Changing a minibinder against a NUDIX hydrolase

The target is a NUDIX hydrolase from Pseudomonadota, or possibly one domain of it. The site is made mostly of loops and strands, with histidines and prolines among other aromatic and charged side chains.

Target sequence: MKGHLPVSCGTLVVNPAGQLLLCHVTHTPKWDIPKGMQDEGETTLEAAMRELREEAGIAFDADRFTDLGLFDYRPDKRLHLYLVRSGDELASLDHLVCTSFFPHHQTGDETPEVDAYRWVERSQLAKLCWPRMAQRLTALEW

Starting binder, 63 residues: GAEDLTPEELEIVVRAQYQFYMDRPDLAEEVPDLSIEELIEGYRWAEKLYGVDVEEAKKLLNQ

Here is the predicted structure of the unmutated complex.
Amino acid sequence: MKGHLPVSCGTLVVNPAGQLLLCHVTHTPKWDIPKGMQDEGETTLEAAMRELREEAGIAFDADRFTDLGLFDYRPDKRLHLYLVRSGDELASLDHLVCTSFFPHHQTGDETPEVDAYRWVERSQLAKLCWPRMAQRLTALEW
Amino acid sequence: GAEDLTPEELEIVVRAQYQFYMDRPDLAEEVPDLSIEELIEGYRWAEKLYGVDVEEAKKLLNQ
Repeated sequence: MKGHLPVSCGTLVVNPAGQLLLCHVTHTPKWDIPKGMQDEGETTLEAAMRELREEAGIAFDADRFTDLGLFDYRPDKRLHLYLVRSGDELASLDHLVCTSFFPHHQTGDETPEVDAYRWVERSQLAKLCWPRMAQRLTALEW
Repeated sequence: GAEDLTPEELEIVVRAQYQFYMDRPDLAEEVPDLSIEELIEGYRWAEKLYGVDVEEAKKLLNQ
């Protein structure tokens, strides 16, 4: 039953110009929305909010999130997506910070999972994102 | 496809795939979806940052 599959929860943050926030996936050429796996005991909204805080340093109240739905994504996991429309609080991205880390495979040094942020147009998604994510994001209303 | 790659380009692609597994195993599931150009670009990031180990990659391919 697909209800047993783990769920990755992510947030589309869209600015007044209709651009989407993407996070640079450290040490790769790829960009992605802030997202991550739902922890035991979390709702999908709680997971999306936590990942947004951890990967981008952004905290919105729960009532700012619009549920976009739960989607098939891979044979072994599903994707639950939320939408938040930003305002002046994200006019600049200079204050965004990632506090989620992985160990550098050679040195063991803590390395942030995200090391850059940008606003992008829908037309840029296919070039910037993982192919399955680009297809999903392009098909959504936002 | 793969038949369009020089031997050097194919080695680059293989090393980039192993770099994803060594550094970011959580990203390994993305590799099968990537185009050859995307794999080459990923390798160039990995070579720049980590010094991809060609001999280790060859061992894995020969299993």

All structures, and the effects of every change, are computed rather than measured. Each design alters the template, the best binder so far, and is compared with it.

Problem. Binder Glu41, in helix 3, rests against target Pro29. Glu41→Asp is predicted to impair recognition of the target. True?

Solution. True, and severely. No reliable bound arrangement emerges, perhaps because aspartate, one carbon shorter, cannot reach the proline ring.

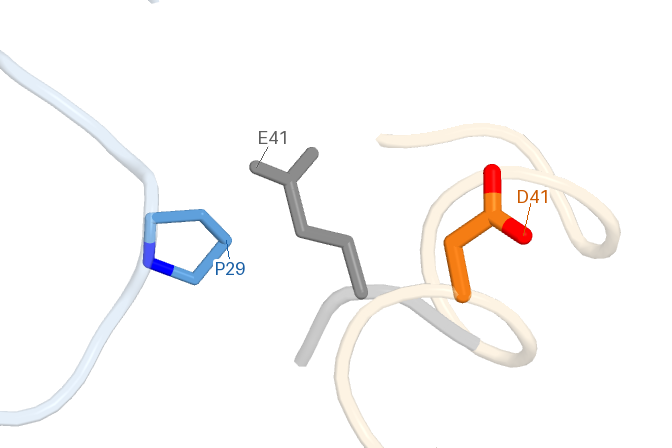
Glu41→Asp overlaid on the template's pose near target Pro29, with the old side chain gray, the new one orange and the target's residues blue. These views use one predicted model apiece and draw its polar contacts as dashes; only those that persist from model to model count as bonds in the text.

Problem. Binder Gln19 grazes target His105, Phe20 lies against target Thr28, and Lys58 has no lasting contact. Does Gln19→Glu + Phe20→Tyr + Lys58→Arg improve predicted binding?

Solution. No, it is a large regression, with no dependable placement on the target. The added charge or hydroxyl may be unwelcome, but the effects cannot be separated.

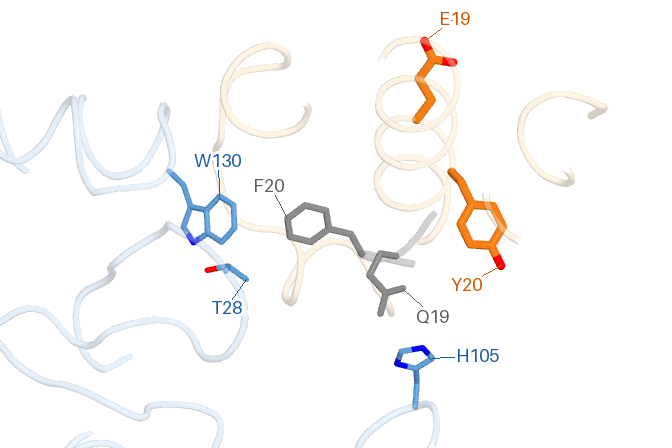
Phe20→Tyr + Gln19→Glu overlaid near target Thr28, His105 and Trp130.

Problem. Binder Tyr50, in helix 3, hydrogen-bonds to target His27 and touches target His104 and His105. Is Tyr50→His a predicted gain-of-affinity change?

Solution. No, expected affinity falls sharply, and the complex becomes uncertain. Histidine's smaller, polar ring probably cannot reproduce tyrosine's reach and packing.

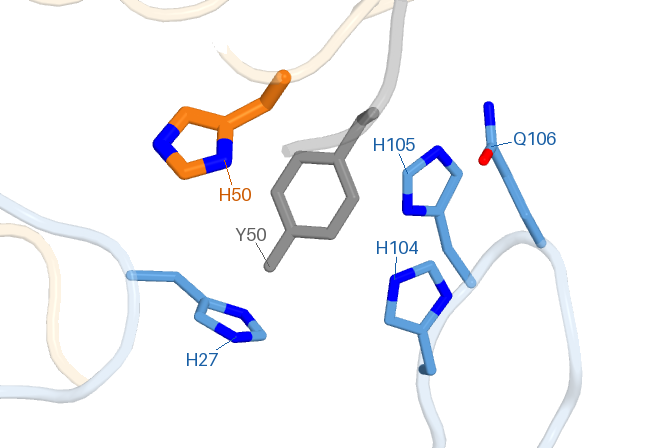
Tyr50→His overlaid near target His27, His104 and His105.

Problem. Binder Asp33 forms salt bridges with target Arg74 and Arg132, Trp45 covers target His24, His27, Thr28 and Pro29, and Tyr50 meets the target's histidines. Would Asp33→Glu + Trp45→Phe + Tyr50→Asp leave predicted binding unaffected?

Solution. No, it would drop steeply, leaving no credible pose. Shrinking two aromatic side chains may remove too much packing, though no single change can be blamed.

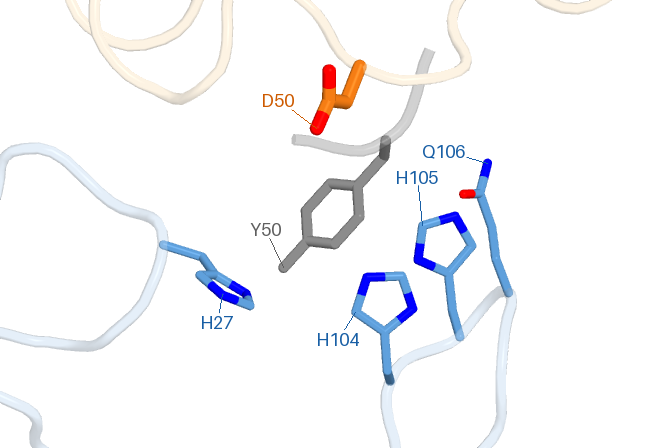
Tyr50→Asp overlaid near target His27, His104 and His105.

Problem. Binder Gly51, in the loop after helix 3, makes no persistent target contact. What is the predicted effect of Gly51→Gln on binding?

Solution. Negative, strongly so, and the binder's position becomes unclear. The contacts do not explain this; the loop may need backbone angles that glycine adopts most easily.

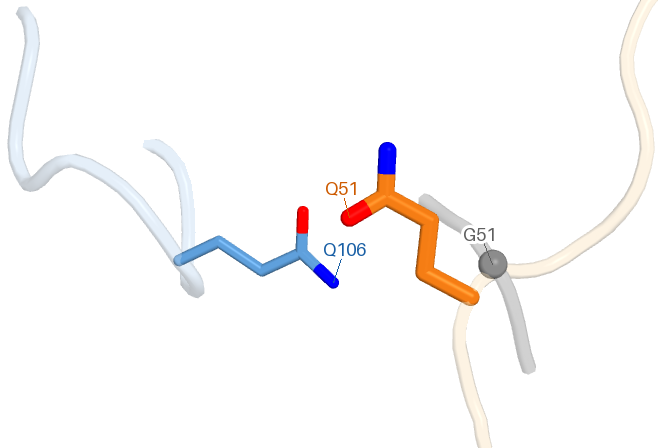
Gly51→Gln overlaid near target Gln106.

Problem. Binder Gln19 brushes target His105, Arg24 leans on target Phe102, and Glu38 forms a salt bridge with target Lys30. Gln19→Met + Arg24→Glu + Glu38→Leu is predicted to impair recognition. True?

Solution. True, greatly, and no convincing complex forms. Reversing one charge and removing another could each contribute.

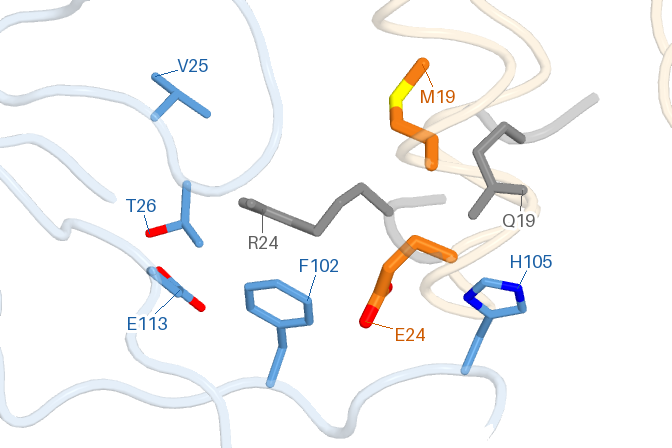
Arg24→Glu + Gln19→Met overlaid near target Phe102, His105 and Glu113.

Problem. Binder Glu30, in helix 2, pairs with target Arg74 and lies against target Trp130. Does Glu30→Ser improve modelled binding?

Solution. No, it is a major regression, without a trustworthy pose. Short, neutral serine probably supplies neither the charge pairing nor the packing.

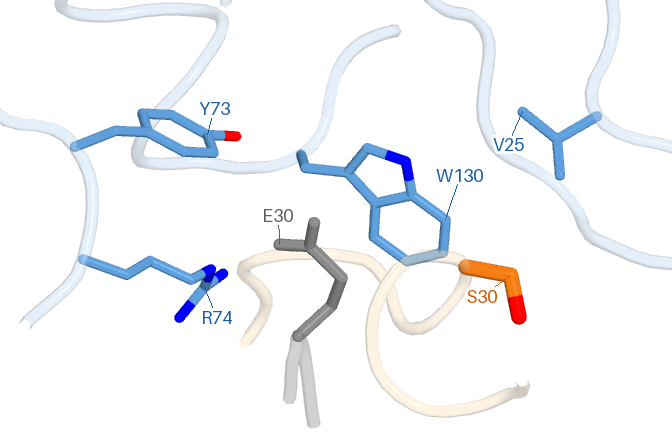
Glu30→Ser overlaid near target Tyr73, Arg74 and Trp130.

Problem. Binder Gln19 skims target His105, loop residue Leu34 sits on target Trp130 and Pro131, and Tyr50 meets the target's histidines. Is Gln19→Ile + Leu34→Gln + Tyr50→Ser expected to gain affinity?

Solution. No, predicted affinity is much reduced, and docking is uncertain. Putting polar side chains against these rings plausibly costs hydrophobic contact, but no change is isolated.

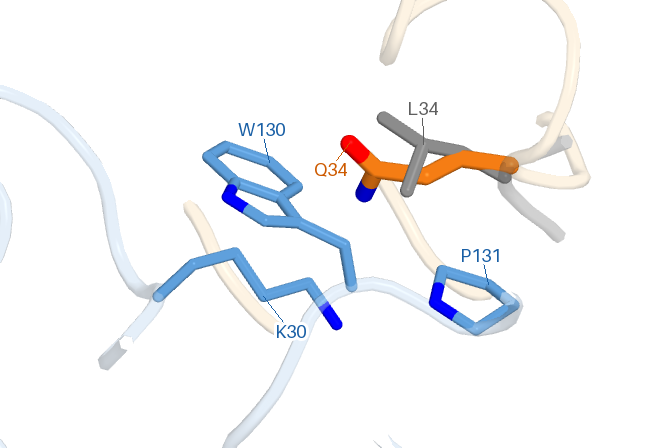
Leu34→Gln with target Lys30, Trp130 and Pro131.

Problem. Binder Trp45, in helix 3, spans target His24, His27, Thr28 and Pro29. Would Trp45→Val leave predicted binding unaffected?

Solution. No, it would fall heavily, with no well-defined complex. Valine is probably too small to cover this stretch, and it also suits helices less well.

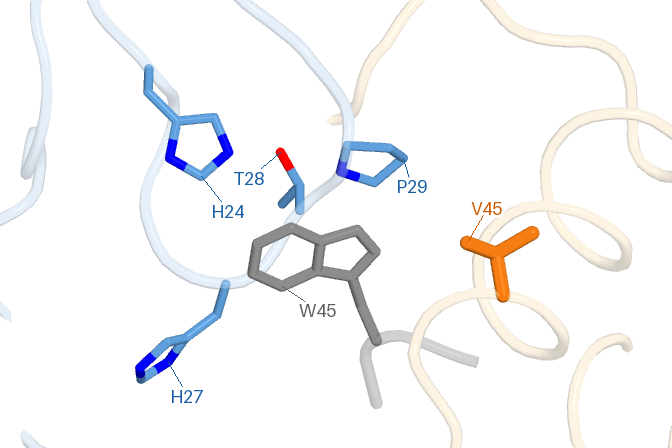
Trp45→Val overlaid near target His24, His27, Thr28 and Pro29.

Problem. Binder Glu29, in helix 2, pairs with target Arg74 and Lys77 but lies near the like-charged target Asp76. Binder Trp45 and Tyr50 both touch target His27 and its surroundings. What is the predicted effect of Glu29→Lys + Trp45→Phe + Tyr50→Leu on binding?

Solution. Positive, and this design replaces the starting binder as the template. Lys29 keeps a backbone hydrogen bond to target Arg74 and forms a salt bridge with target Asp76. Phe45 loses target His24, and Leu50 touches only target His105. The binder shifts: its Gln17 hydrogen-bonds to the backbone of target His27, and its Tyr18 meets target Thr28 and Trp130. Binder Arg24 leaves target Phe102, while Glu30 and Asp33 lose their bridges to target Arg74. Turning repulsion into attraction may help, though the credit cannot be assigned.

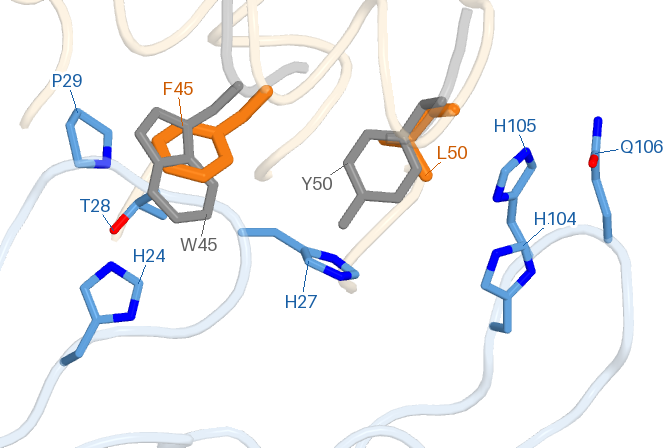
Trp45→Phe + Tyr50→Leu with target His24, His27, Thr28, Pro29 and His105.

Problem. Binder Phe45 contacts target His27, Thr28 and Pro29. Phe45→Trp is predicted to impair recognition. True?

Solution. Not true; predicted recognition improves, and this becomes the template. Trp45 regains target His24, and binder Leu27 settles against target Val25. The larger ring probably covers the site more fully.

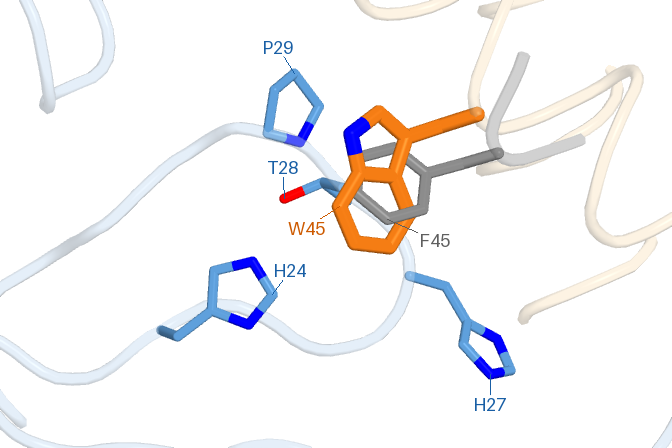
Phe45→Trp with target His24, His27, Thr28 and Pro29.

Problem. Binder Gly42, in helix 3, only just reaches target Pro29. Does Gly42→Ala improve predicted binding?

Solution. No, it is a large regression. Ala42 presses on target Pro29, binder Glu30 regains target Arg74, and Leu50 makes a backbone hydrogen bond to target His105. However, binder Gln17, Tyr18 and Leu34 lose target His27, Trp130 and Pro131, respectively. In this template, the added methyl may nudge the binder off better contacts.

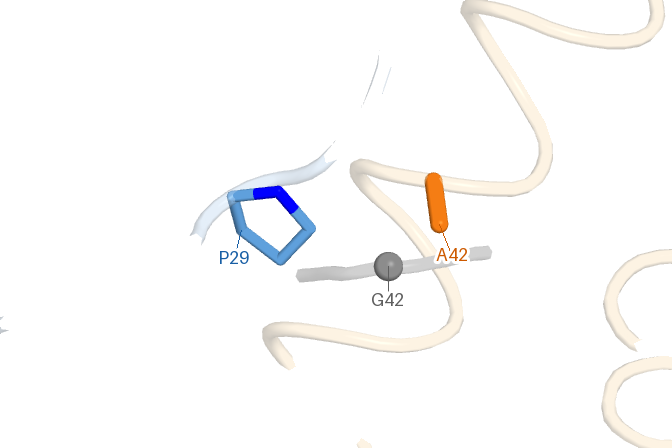
Gly42→Ala with target Pro29.

Problem. Binder Gly42 grazes target Pro29, Trp45 covers target His24 and His27 through Pro29, and Leu50 now has no stable partner. Is Gly42→Ala + Trp45→Phe + Leu50→Tyr expected to gain affinity?

Solution. Yes, predicted affinity improves, giving a new template. Ala42 meets target Pro29, Phe45 covers target His27 through Pro29, and Tyr50 hydrogen-bonds to target His27 and touches target His105. Binder Glu30 again pairs with target Arg74. Since alanine alone is harmful, context matters: the smaller ring at 45 may make room for it, or tyrosine may compensate.

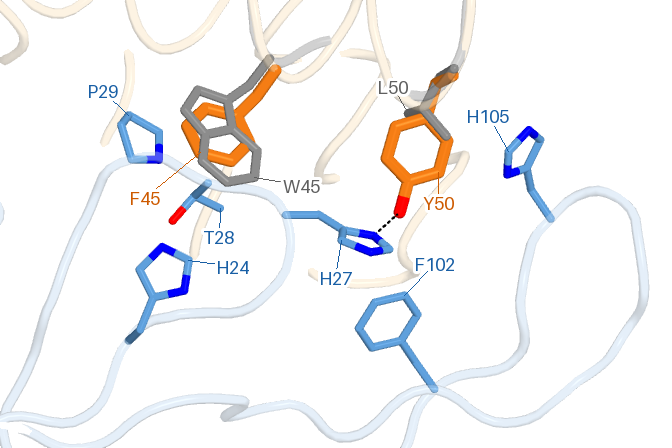
Trp45→Phe + Leu50→Tyr with target His27, Thr28, Pro29 and His105.

Problem. Binder Met22, in helix 1, lies against target His27 and Phe102, while Arg24 and Glu38 form salt bridges with target Glu113 and Lys30, respectively. Would Met22→Leu + Arg24→Tyr + Glu38→Ser leave predicted binding unaffected?

Solution. No, it would plunge, and the binder cannot be placed reliably. Losing the charge pairs is a plausible cause, as is exchanging flexible methionine for branched leucine.

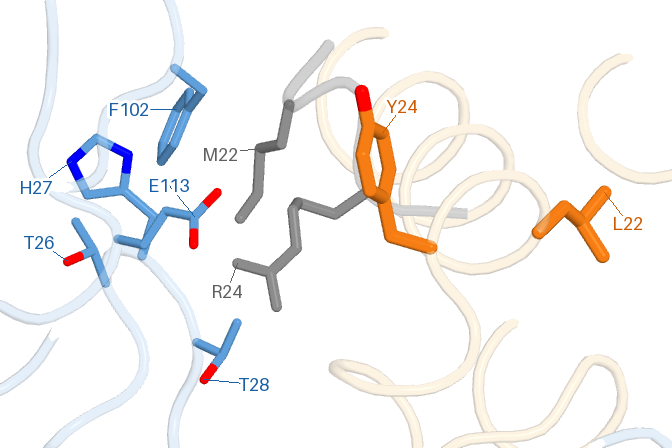
Met22→Leu + Arg24→Tyr overlaid near target His27, Phe102 and Glu113.

Problem. Binder Asp33, in helix 2, bridges target Arg74 and Arg132. What is the predicted effect of Asp33→Glu on binding?

Solution. Positive, so the change joins the template. Glu33 keeps its packing and salt bridge with target Arg132 but gives up target Arg74, and binder Arg24 loses its bridge to target Glu113. These contacts do not explain the gain, although the longer side chain might meet the arginine with less strain.

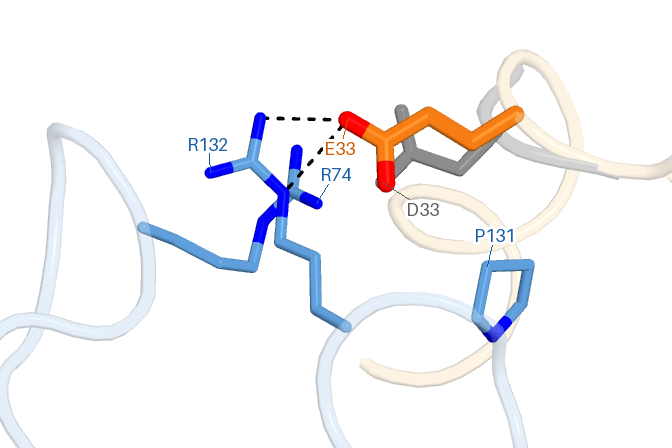
Asp33→Glu with target Arg74, Pro131 and Arg132.

Problem. Binder Tyr21, in helix 1, rests on target His105. Tyr21→Thr is predicted to impair recognition. True?

Solution. True, badly, and no clear pose remains. Threonine probably lacks the reach and flat face to lie against the histidine.

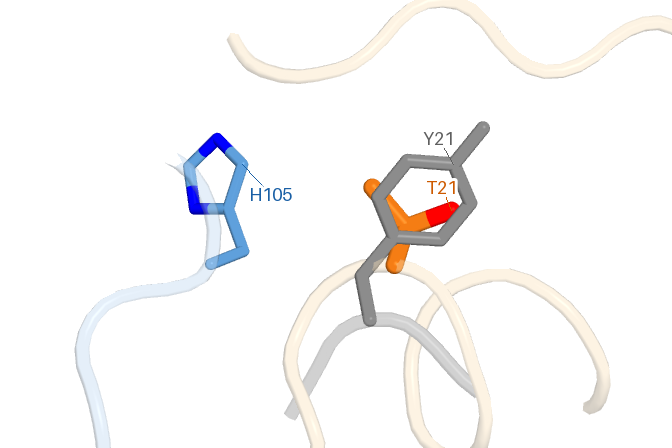
Tyr21→Thr overlaid near target His105.

Problem. Binder Tyr21, Arg24 and Glu41 touch target His105, Glu113 and Pro29, respectively. Does Tyr21→Trp + Arg24→Gln + Glu41→Asp improve computed binding?

Solution. No, it is a severe regression. The binder shifts, and none of the new side chains holds a contact. Binder Tyr18 and Leu27 lose target Trp130, and Leu34 loses target Pro131. Asp41 is a suspect, being harmful alone in the starting binder, but the other changes may contribute.

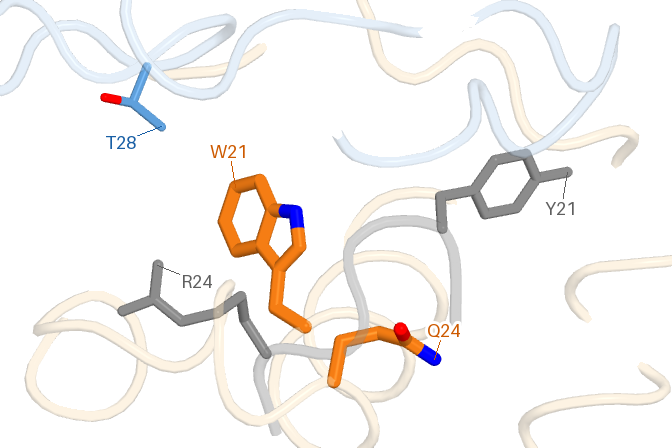
Tyr21→Trp + Arg24→Gln near target Thr28, with the template overlaid on the new pose.

The best design is the starting binder with Glu29→Lys + Asp33→Glu + Gly42→Ala + Trp45→Phe. Its predicted binding is far better than at the start, and its interface is modelled with confidence.

Final sequence: GAEDLTPEELEIVVRAQYQFYMDRPDLAKEVPELSIEELIEAYRFAEKLYGVDVEEAKKLLNQ

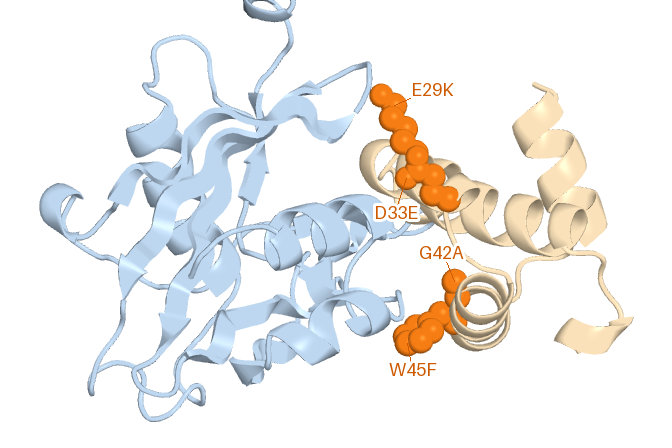
The final complex, with the target pale blue, the binder pale orange and side chains that differ from the start as orange spheres.

The predictions favor a binder that covers target His27 through Pro29 and His105 with aromatic rings: tyrosines at 18, 21 and 50, and phenylalanine or tryptophan at 45. Binder Gln17, Met22, Glu41 and Leu49 add to this patch, while hydrophobic Leu27 and Leu34 cover target Trp130. They also favor complementary charges, with binder Lys29, Glu33 and Glu38 facing target Asp76, Arg132 and Lys30, and they favor keeping binder Glu30, which finally hydrogen-bonds to target Tyr73.

They disfavor the shorter side chains Thr21, Ser30, Asp41, Val45 and His50 in the binder, as well as glutamine in place of Gly51. Binder positions 42, 45 and 50 are best chosen together, since Ala42 fares well with Phe45 and Tyr50 but poorly with Trp45 and Leu50.